# Reading a nanobody interface on thioredoxin

The target is a thioredoxin from Eubacteriales, one of a family of small proteins that reduce disulfide bonds. The binder is a nanobody (VHH).

Target sequence: MSAITITEENFTQKTKGSIPLLVDFWAPWCGYCRAIAPAVEQLAQDYESRIIVGKINIDEQMKIAEKYQIMTIPTLILFKDGNASQPLVAPKNRSQIETWLKEQGVQLD

Starting nanobody: QVQLVESGGALVQPGGSLRLSCAASGFAVRNYAMRWYRQAPGKEREWVAGMDPYTGFASYEDSVKGRFTISRDDARNTVYLQMNSLKPEDTAVYYCNVLARRNYWGQGTQVTVSS

Modelled complex:
């Protein structure tokens, strides 16, 4: 399952699902966001039964970005039952994201 | 104490050019993501262009790509939007924005493209 686009319209519904939602906050001008995007997409495919991966463009979804005080991108937040995790700021690779997901209680096998 | 002041909006004919300026104070433009938005009558504000503060890489909304250029002058602490080949659908109030602890906005400058 590929990463899905999250907007103000679907944010509440997508954060309240039974499967945790991993959100990637990004912007088109962000070089680090582009660098991590393949890892984020691969996680969406490899763990589709354990997480849903969503992407929020902070330039277009400014109210959500302000609500979660997104000041550095890329930033990942995991939502479980509507509750936001502490952010993972500027992850460098897939392994760092996987380690962090396990720390948030996500079963990756 | 963050302040953004846009200027340069005008009435221009289709196909014309215009350069908008955003004078910033309270921070150095070279250190923050600077962006341009616009709002047409009866529409939501939409993103137009943004610039990575460290690399200077610019990105644009599809309808303006190739016609608009974001740039900055660090010595004058000013960001620009060069708008070429203007179309009636570019008519809007144009806003400068900085992403810092939160989004900060200028008051906007009106661009009108009409015969």
């Amino acid at each position: 399952m590929s990463a899905i686009t999250i907007t103000e319209e679907n944010f509440t519904q997508k954060t309240k699902g039974s499967i945790p939602l991993l959100v990637d906050f990004w912007a088109p001008w962000c070089g680090y966001c582009r660098a991590i995007a393949p890892a984020v997409e691969q996680l969406a495919q490899d763990y589709e039964s354990r997480i849903i991966v969503g992407k929020i463009n902070i330039d277009e979804q400014m109210k959500i970005a302000e609500k979660y005080q997104i000041m550095t991108i890329p930033t990942l937040i995991l939502f479980k039952d509507g509750n936001a995790s502490q952010p993972l700021v500027a992850p460098k690779n897939r392994s760092q994201i996987e380690t962090w997901l396990k720390e948030q209680g996500v079963q990756l096998d | 104490q963050v302040q953004l002041v846009e200027s340069g909006g005008a009435l221009v004919q289709p196909g014309g050019s215009l350069r908008l300026s955003c004078a910033a104070s309270g921070f150095a433009v070279r250190n923050y993501a600077m962006r341009w938005y616009r709002q047409a009558p009866g529409k939501e504000r939409e993103w137009v262009a943004g610039m990575d503060p460290y690399t200077g890489f610019a990105s644009y909304e599809d309808s303006v790509k190739g016609r608009f250029t974001i740039s900055r002058d660090d010595a004058r602490n000013t960001v620009y939007l060069q708008m070429n080949s203007l179309k009636p659908e570019d008519t809007a109030v144009y806003y400068c924005n900085v992403l810092a602890r939160r989004n900060y906005w200028g008051q906007g400058t009106q661009v009108t493209v009409s015969s």

The site on the target takes in the loop residues Pro28, Trp29, Cys30, Ile58, Asp59, Ile70 and Met71, along with Gly31, Tyr32, Arg34 and Met62 in helices. Numbering is sequential along each chain and follows no antibody scheme.

All structures and binding effects here are computed, not measured. Each step swaps nanobody residues in the working design, meaning the best one so far, and is judged against it.

## Around the target's Trp29 and Asp59

Step 1. Phe57 in CDR2 lies against the target's Trp29 and Arg34. What does Phe57→Tyr do?

Prediction: The swap is tolerated, with about the same result, and the working design is unchanged. Tyrosine meets the same target residues. The shared ring probably does the packing, while the hydroxyl adds little.

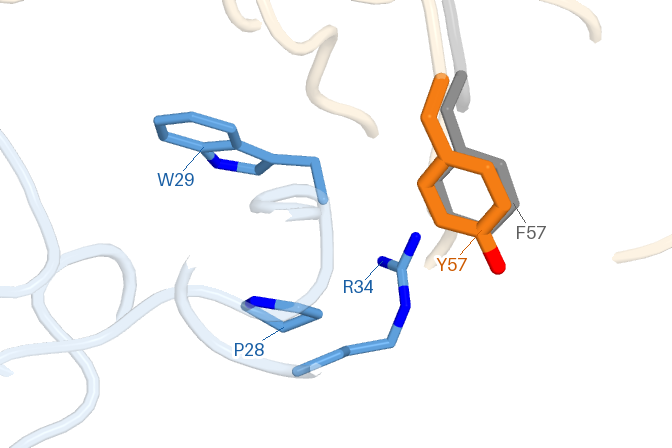
Phe57→Tyr beside the target's Pro28, Trp29 and Arg34, with the old side chain gray, the new one orange and target residues blue, as in all the close-ups. Here and below, any dashes link polar atoms that lie close in one sampled model; a bond that most other predictions lack is treated as absent in the text.

Step 2. Arg35 in CDR1 rests on the target's Asp59 and forms a salt bridge with it. How does Arg35→Phe fare?

Prediction: It is severely damaging and is dropped. No reliable binding arrangement emerges. A rigid, neutral ring cannot pair with a carboxylate and may fit poorly where the flexible arginine lay.

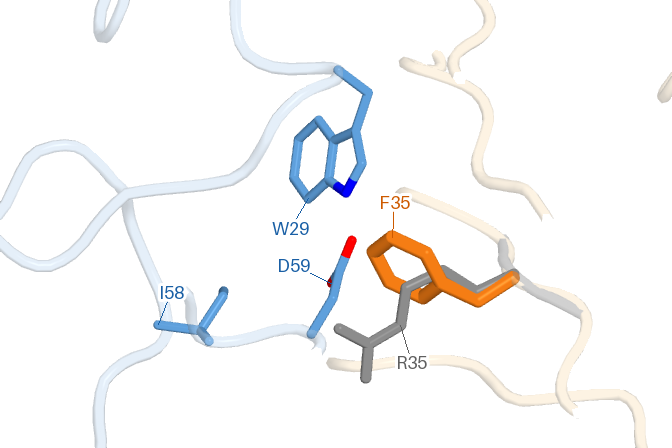
Arg35→Phe near the target's Trp29, Ile58 and Asp59, with the variant overlaid on the earlier pose.

Step 3. Asp52 in CDR2 contacts the target's Trp29, and Ala100 in CDR3 grazes its Met71. What follows from Asp52→Leu/Ala100→Gly?

Prediction: The pair is highly damaging and is discarded. The nanobody's placement becomes uncertain. Leucine removes a polar group and glycine may loosen CDR3, so either could be responsible.

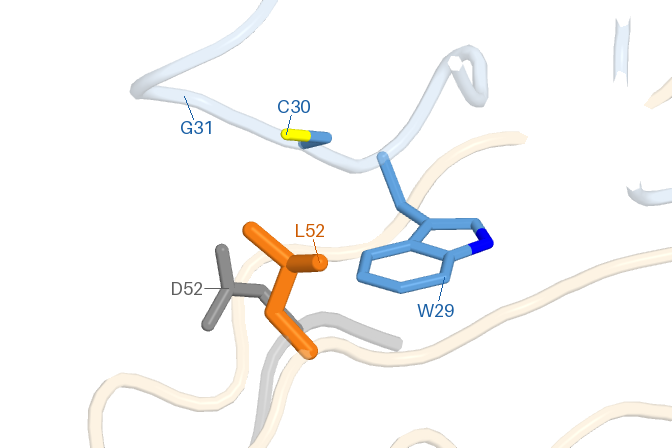
Asp52→Leu by the target's Trp29, Cys30 and Gly31, superposed on the earlier pose.

## From the target's Met62 to the middle of the site

Step 4. Asn103 in CDR3 makes a hydrogen bond to the target's Glu66. What is the effect of Asn103→Tyr?

Prediction: This is advantageous, and Tyr103 enters the working design. It hydrogen-bonds to the backbone of the target's Ile58 and lies across Met62, Ala65 and Glu66. The nanobody's Arg102 also comes to rest on Glu66. The longer side chain seems to reach a backbone partner that asparagine cannot, covering more surface on the way.

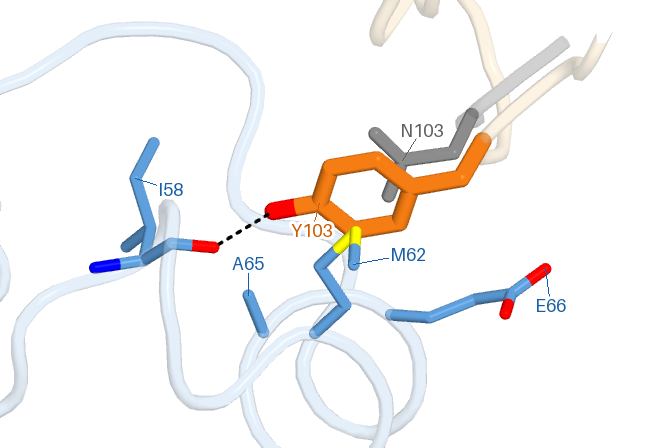
Asn103→Tyr with the target's Ile58, Met62, Ala65 and Glu66.

Step 5. Gly50 in CDR2 only brushes the target's Trp29, and Leu99 in CDR3 lightly touches its Ile58 and Ile70. What comes of Gly50→Arg/Leu99→Phe?

Prediction: The effect is strongly damaging, so neither swap stays. The complex has no dependable model. Both side chains grow, which suggests crowding, though the blame cannot be divided.

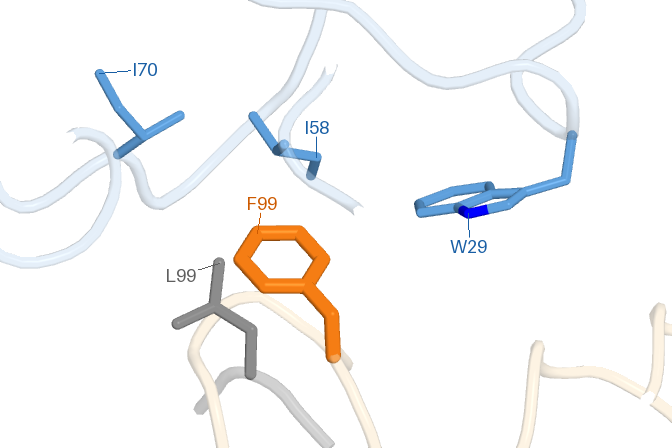
Leu99→Phe among the target's Trp29, Ile58 and Ile70.

Step 6. With Arg35 paired to the target's Asp59 and Gly50 just meeting its Trp29, how does Arg35→Ala/Gly50→Ala turn out?

Prediction: This pair is very damaging and is set aside. No convincing pose is found. Alanine at 35 cannot make the salt bridge, which may be explanation enough, but the added methyl at 50 could also interfere.

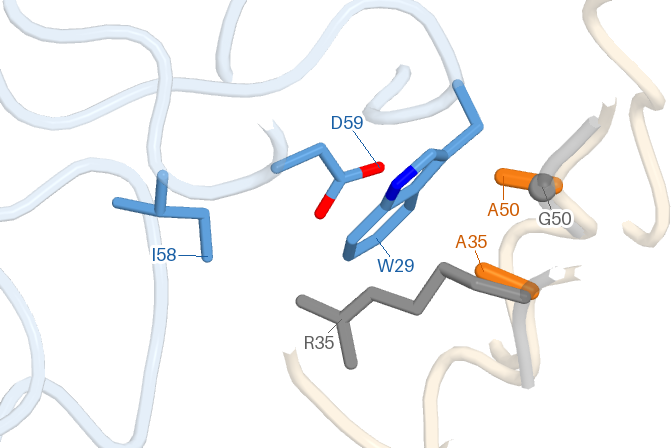
Arg35→Ala/Gly50→Ala near the target's Trp29, Ile58 and Asp59, placed on the earlier pose.

Step 7. Gly50 skims the target's Trp29, as Leu99 does its Ile58 and Ile70. What happens with Gly50→Pro/Leu99→Pro?

Prediction: Severe damage results, and the working design stands. The docking is unresolved. Proline restricts the backbone and lacks an amide hydrogen, so either swap might distort the strand that supports its loop.

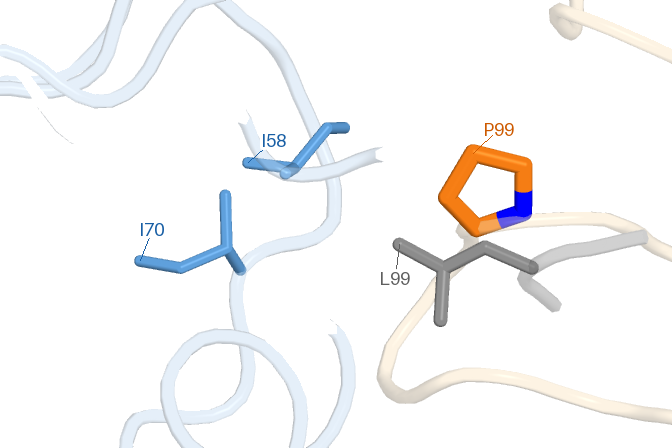
Leu99→Pro next to the target's Ile58 and Ile70.

Step 8. What does Arg35→Leu do at the position that pairs with the target's Asp59?

Prediction: It is damaging, though less drastically than the earlier swaps here, and Arg35 stays. Leu35 and the nanobody's Trp47 settle against the target's Trp29, while Leu99 gains the target's Met71 and Ile73. Meanwhile the nanobody's Tyr37 loses its hydrogen bond to the Asp59 backbone, and its Asp52 and Pro53 leave Trp29. Added nonpolar packing apparently cannot make up for the lost polar links to Asp59.

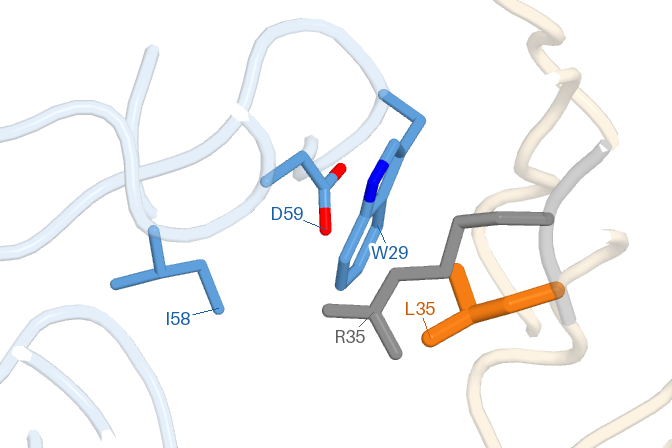
Arg35→Leu with the target's Trp29, Ile58 and Asp59.

Step 9. Gly50 makes only glancing contact with the target's Trp29. What is the result of Gly50→Tyr?

Prediction: The swap is heavily damaging and is rejected. The nanobody finds no well-defined position. Every variant that replaces Gly50 has fared badly, and this lone swap suggests that the gap beside Trp29 has little room for a side chain.

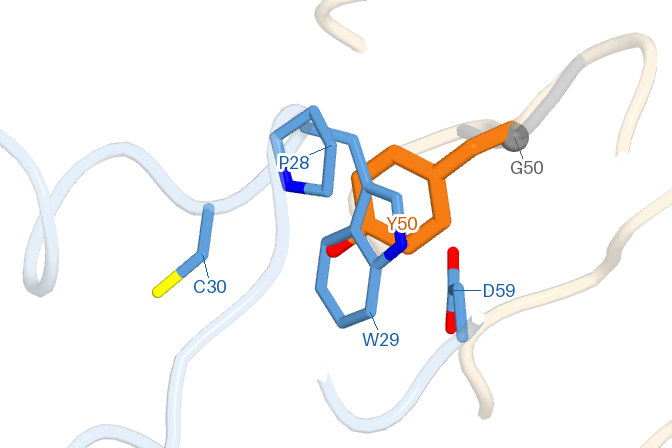
Gly50→Tyr overlaid on the earlier pose, near the target's Pro28, Trp29, Cys30 and Asp59.

## Where CDR2 and CDR3 meet the target

Step 10. Tyr54 in CDR2 has no consistent partner on the target. Tyr103 bonds to the target's Ile58 backbone and covers Met62, Ala65 and Glu66. How does Tyr54→Val/Tyr103→Arg compare?

Prediction: The pair is advantageous, and both swaps are carried forward. Arg103 keeps the Ile58 bond and the Met62 contact and adds a salt bridge to the target's Asp59, while Val54 stays clear of the target. The nanobody's Arg35 gains the target's Trp29, but Trp47 loses a hydrogen bond to Asp59, Pro53 leaves Trp29 and Arg102 leaves Glu66. The new charge pairing is a plausible cause, although this step cannot separate the swaps.

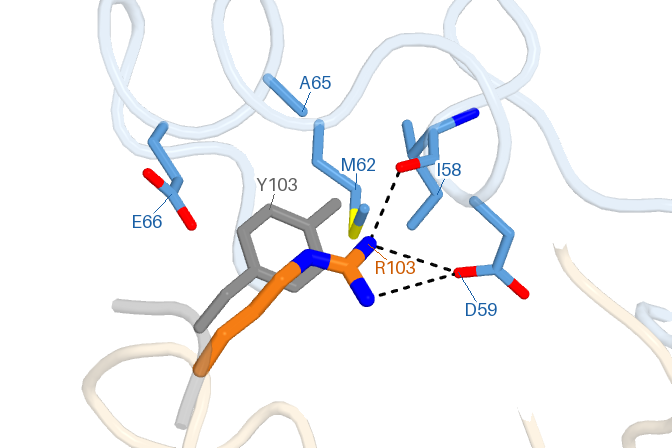
Tyr103→Arg with the target's Ile58, Asp59, Met62, Ala65 and Glu66.

Step 11. Asp52 now both touches the target's Trp29 and hydrogen-bonds to its Gly31 backbone, while Phe57 lies on Trp29 and Arg34. What does Asp52→Leu/Phe57→Gln bring?

Prediction: The combination is badly damaging and is not kept. No trustworthy pose remains. Leucine's side chain cannot make the Gly31 bond and glutamine has no ring, so both may weaken the hold around Trp29.

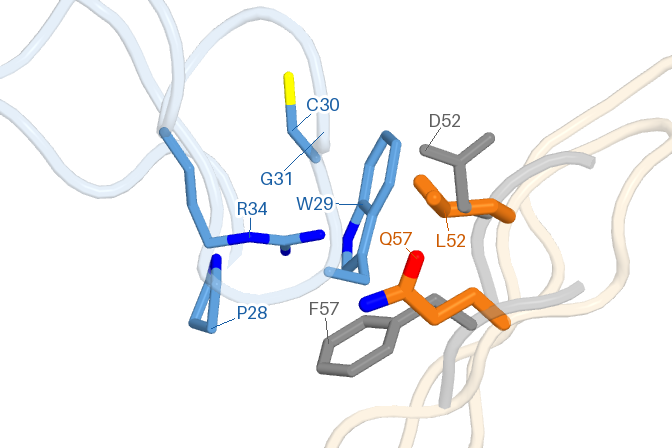
Asp52→Leu/Phe57→Gln superposed on the earlier pose, with the target's Pro28, Trp29, Cys30, Gly31 and Arg34.

Step 12. Arg103 engages the target's Ile58 backbone, Asp59 and Met62. What happens when Arg103→Asn restores the starting residue?

Prediction: Reverting is greatly damaging, so Arg103 remains. Asparagine retains only the Met62 contact. The nanobody's Trp47 regains its bond to Asp59, but Arg35 loses the target's Trp29. Since Val54 is still present, the comparison isolates position 103, where length and positive charge both appear to help.

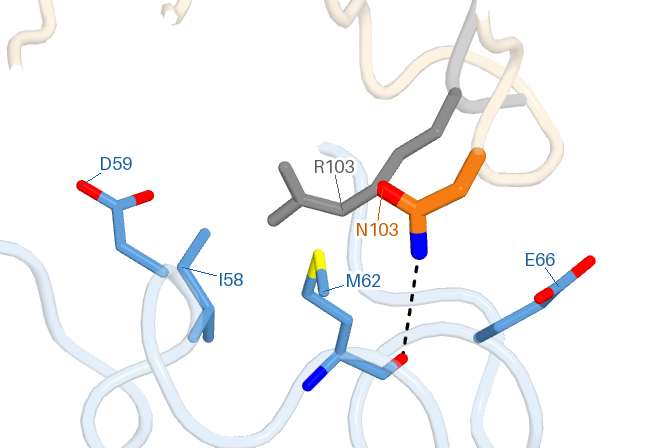
Arg103→Asn beside the target's Ile58, Asp59, Met62 and Glu66.

Step 13. Arg101 in CDR3 leans on the target's Met71. How does Arg101→Val fare?

Prediction: It counts as damaging and is dropped. Valine hardly reaches Met71. The nanobody's Trp47 recovers its hydrogen bond to the target's Asp59, but Arg35 no longer packs against that residue and Arg103 loses its salt bridge. The cost may come from this disturbance around Asp59 more than from the local contact.

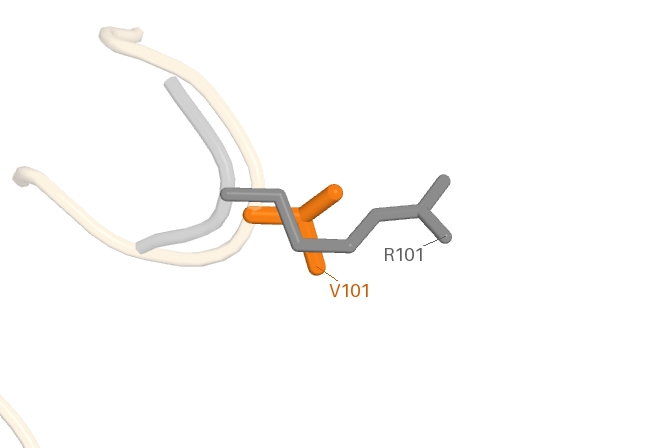
Arg101→Val with the old binder laid onto the new pose and no target residue near enough to draw.

Step 14. Phe57 still sits against the target's Trp29 and Arg34. What about Phe57→Val?

Prediction: Valine is sharply damaging, and Phe57 is retained. The binding mode becomes unclear. Given that tyrosine is tolerated, the position seems to need a broad aromatic face, which a short branched side chain cannot supply.

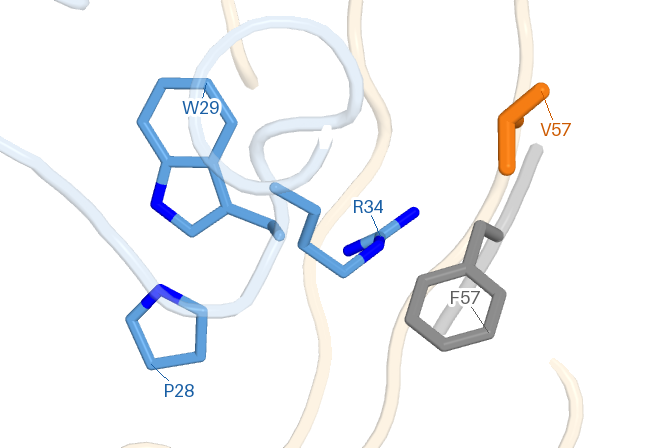
Phe57→Val near the target's Pro28, Trp29 and Arg34.

## The edges of the interface

Step 15. Ala100 makes slight contact with the target's Met71. What does Ala100→Met do?

Prediction: The swap is advantageous and joins the working design. Methionine also no more than grazes Met71, so the contacts do not explain the gain.

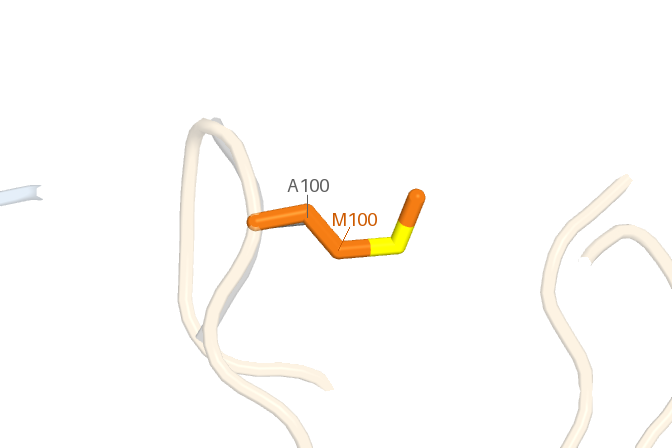
Ala100→Met, with no target residue close enough to show.

Step 16. Gly50 brushes the target's Trp29, and Leu99 now skims its Ile58, Ile70 and Met71. What follows from Gly50→Arg/Leu99→Val?

Prediction: Together they are severely damaging, and both are discarded. The complex cannot be modelled with confidence. Arginine may crowd Trp29, but the smaller residue at 99 could contribute too.

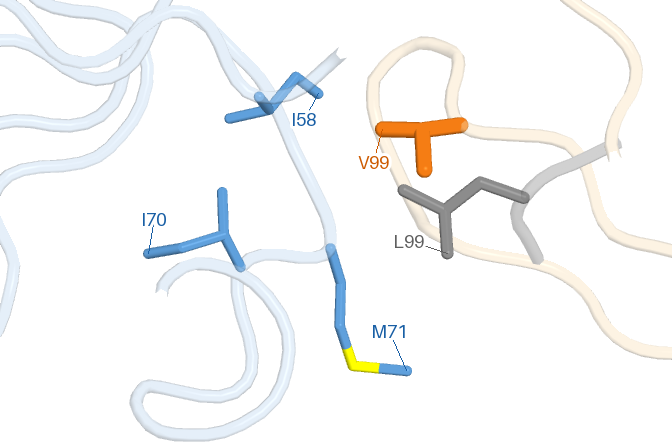
Leu99→Val with the target's Ile58, Ile70 and Met71.

Step 17. What does Leu99→Val do alone to those light contacts with the target's Ile58, Ile70 and Met71?

Prediction: By itself it is strongly damaging, so Leu99 stays. Valine keeps only a faint touch on Ile70. Leucine's length and shape probably suit this nonpolar patch, which would also fit the poor results of the pairs containing phenylalanine or proline here.

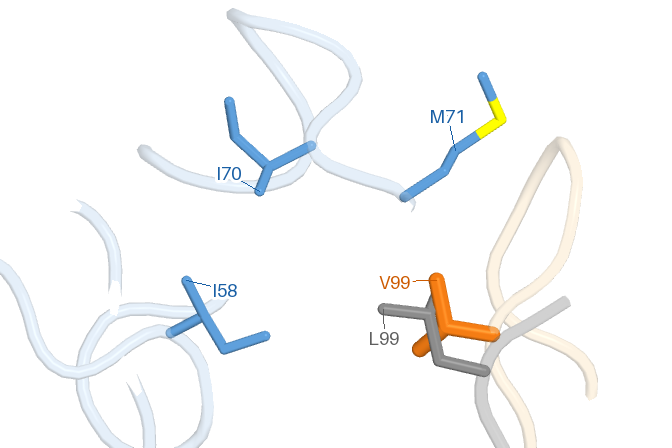
The single swap Leu99→Val by the target's Ile58, Ile70 and Met71.

Step 18. Neither the nanobody's Tyr32 in CDR1 nor its Thr55 in CDR2 keeps a lasting contact with the target. What comes of Tyr32→Glu/Thr55→Asp?

Prediction: The pair is advantageous and is adopted. Glu32 has no regular partner, Asp55 just reaches the target's Arg34, and the nanobody's Arg101 no longer rests on the target's Met71. Attraction between Asp55 and Arg34 may help, but no salt bridge appears and neither swap is tested alone.

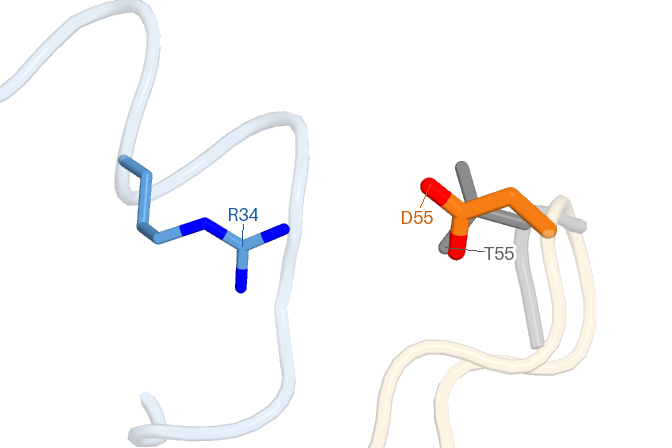
Thr55→Asp near the target's Arg34.

## What thioredoxin asks of a binder

The best design overall carries Tyr32→Glu/Tyr54→Val/Thr55→Asp/Ala100→Met/Asn103→Arg. It is predicted to be far better than the starting nanobody, and its interface is modelled with confidence.

Final nanobody: QVQLVESGGALVQPGGSLRLSCAASGFAVRNEAMRWYRQAPGKEREWVAGMDPVDGFASYEDSVKGRFTISRDDARNTVYLQMNSLKPEDTAVYYCNVLMRRRYWGQGTQVTVSS

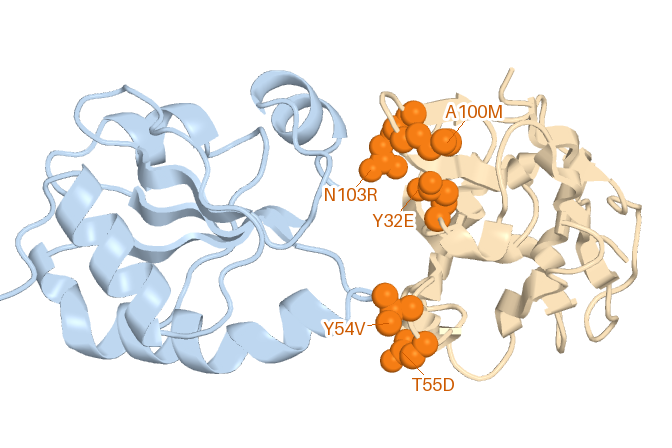
The whole final complex, with the target pale blue, the nanobody pale orange and side chains that differ from the start as orange spheres.

The predictions favor long, positively charged side chains around the target's Asp59. Arg35 and Arg103 both form salt bridges with it, and Arg103 also reaches the Ile58 backbone and Met62. The nanobody's framework residues Tyr37, Trp47 and Trp105 complete the contacts with Asp59 and Met62, although no swap tests them.

Around the target's Trp29, they favor an aromatic ring at nanobody position 57 and glycine at 50. Ala33 and Ser59 of the nanobody also line this tryptophan, as does Asp52, which bonds to the target's Gly31 backbone but is only ever replaced alongside another swap. In CDR3 they favor leucine at 99, methionine at 100 and arginine at 101, despite little direct contact. The acidic residues at 32 and 55 are supported only as a pair.

The predictions argue against removing the charge at 35, shortening the side chain at 57, 99, 101 or 103, and adding bulk at 50. Even a residue that scarcely meets this target may be hard to replace.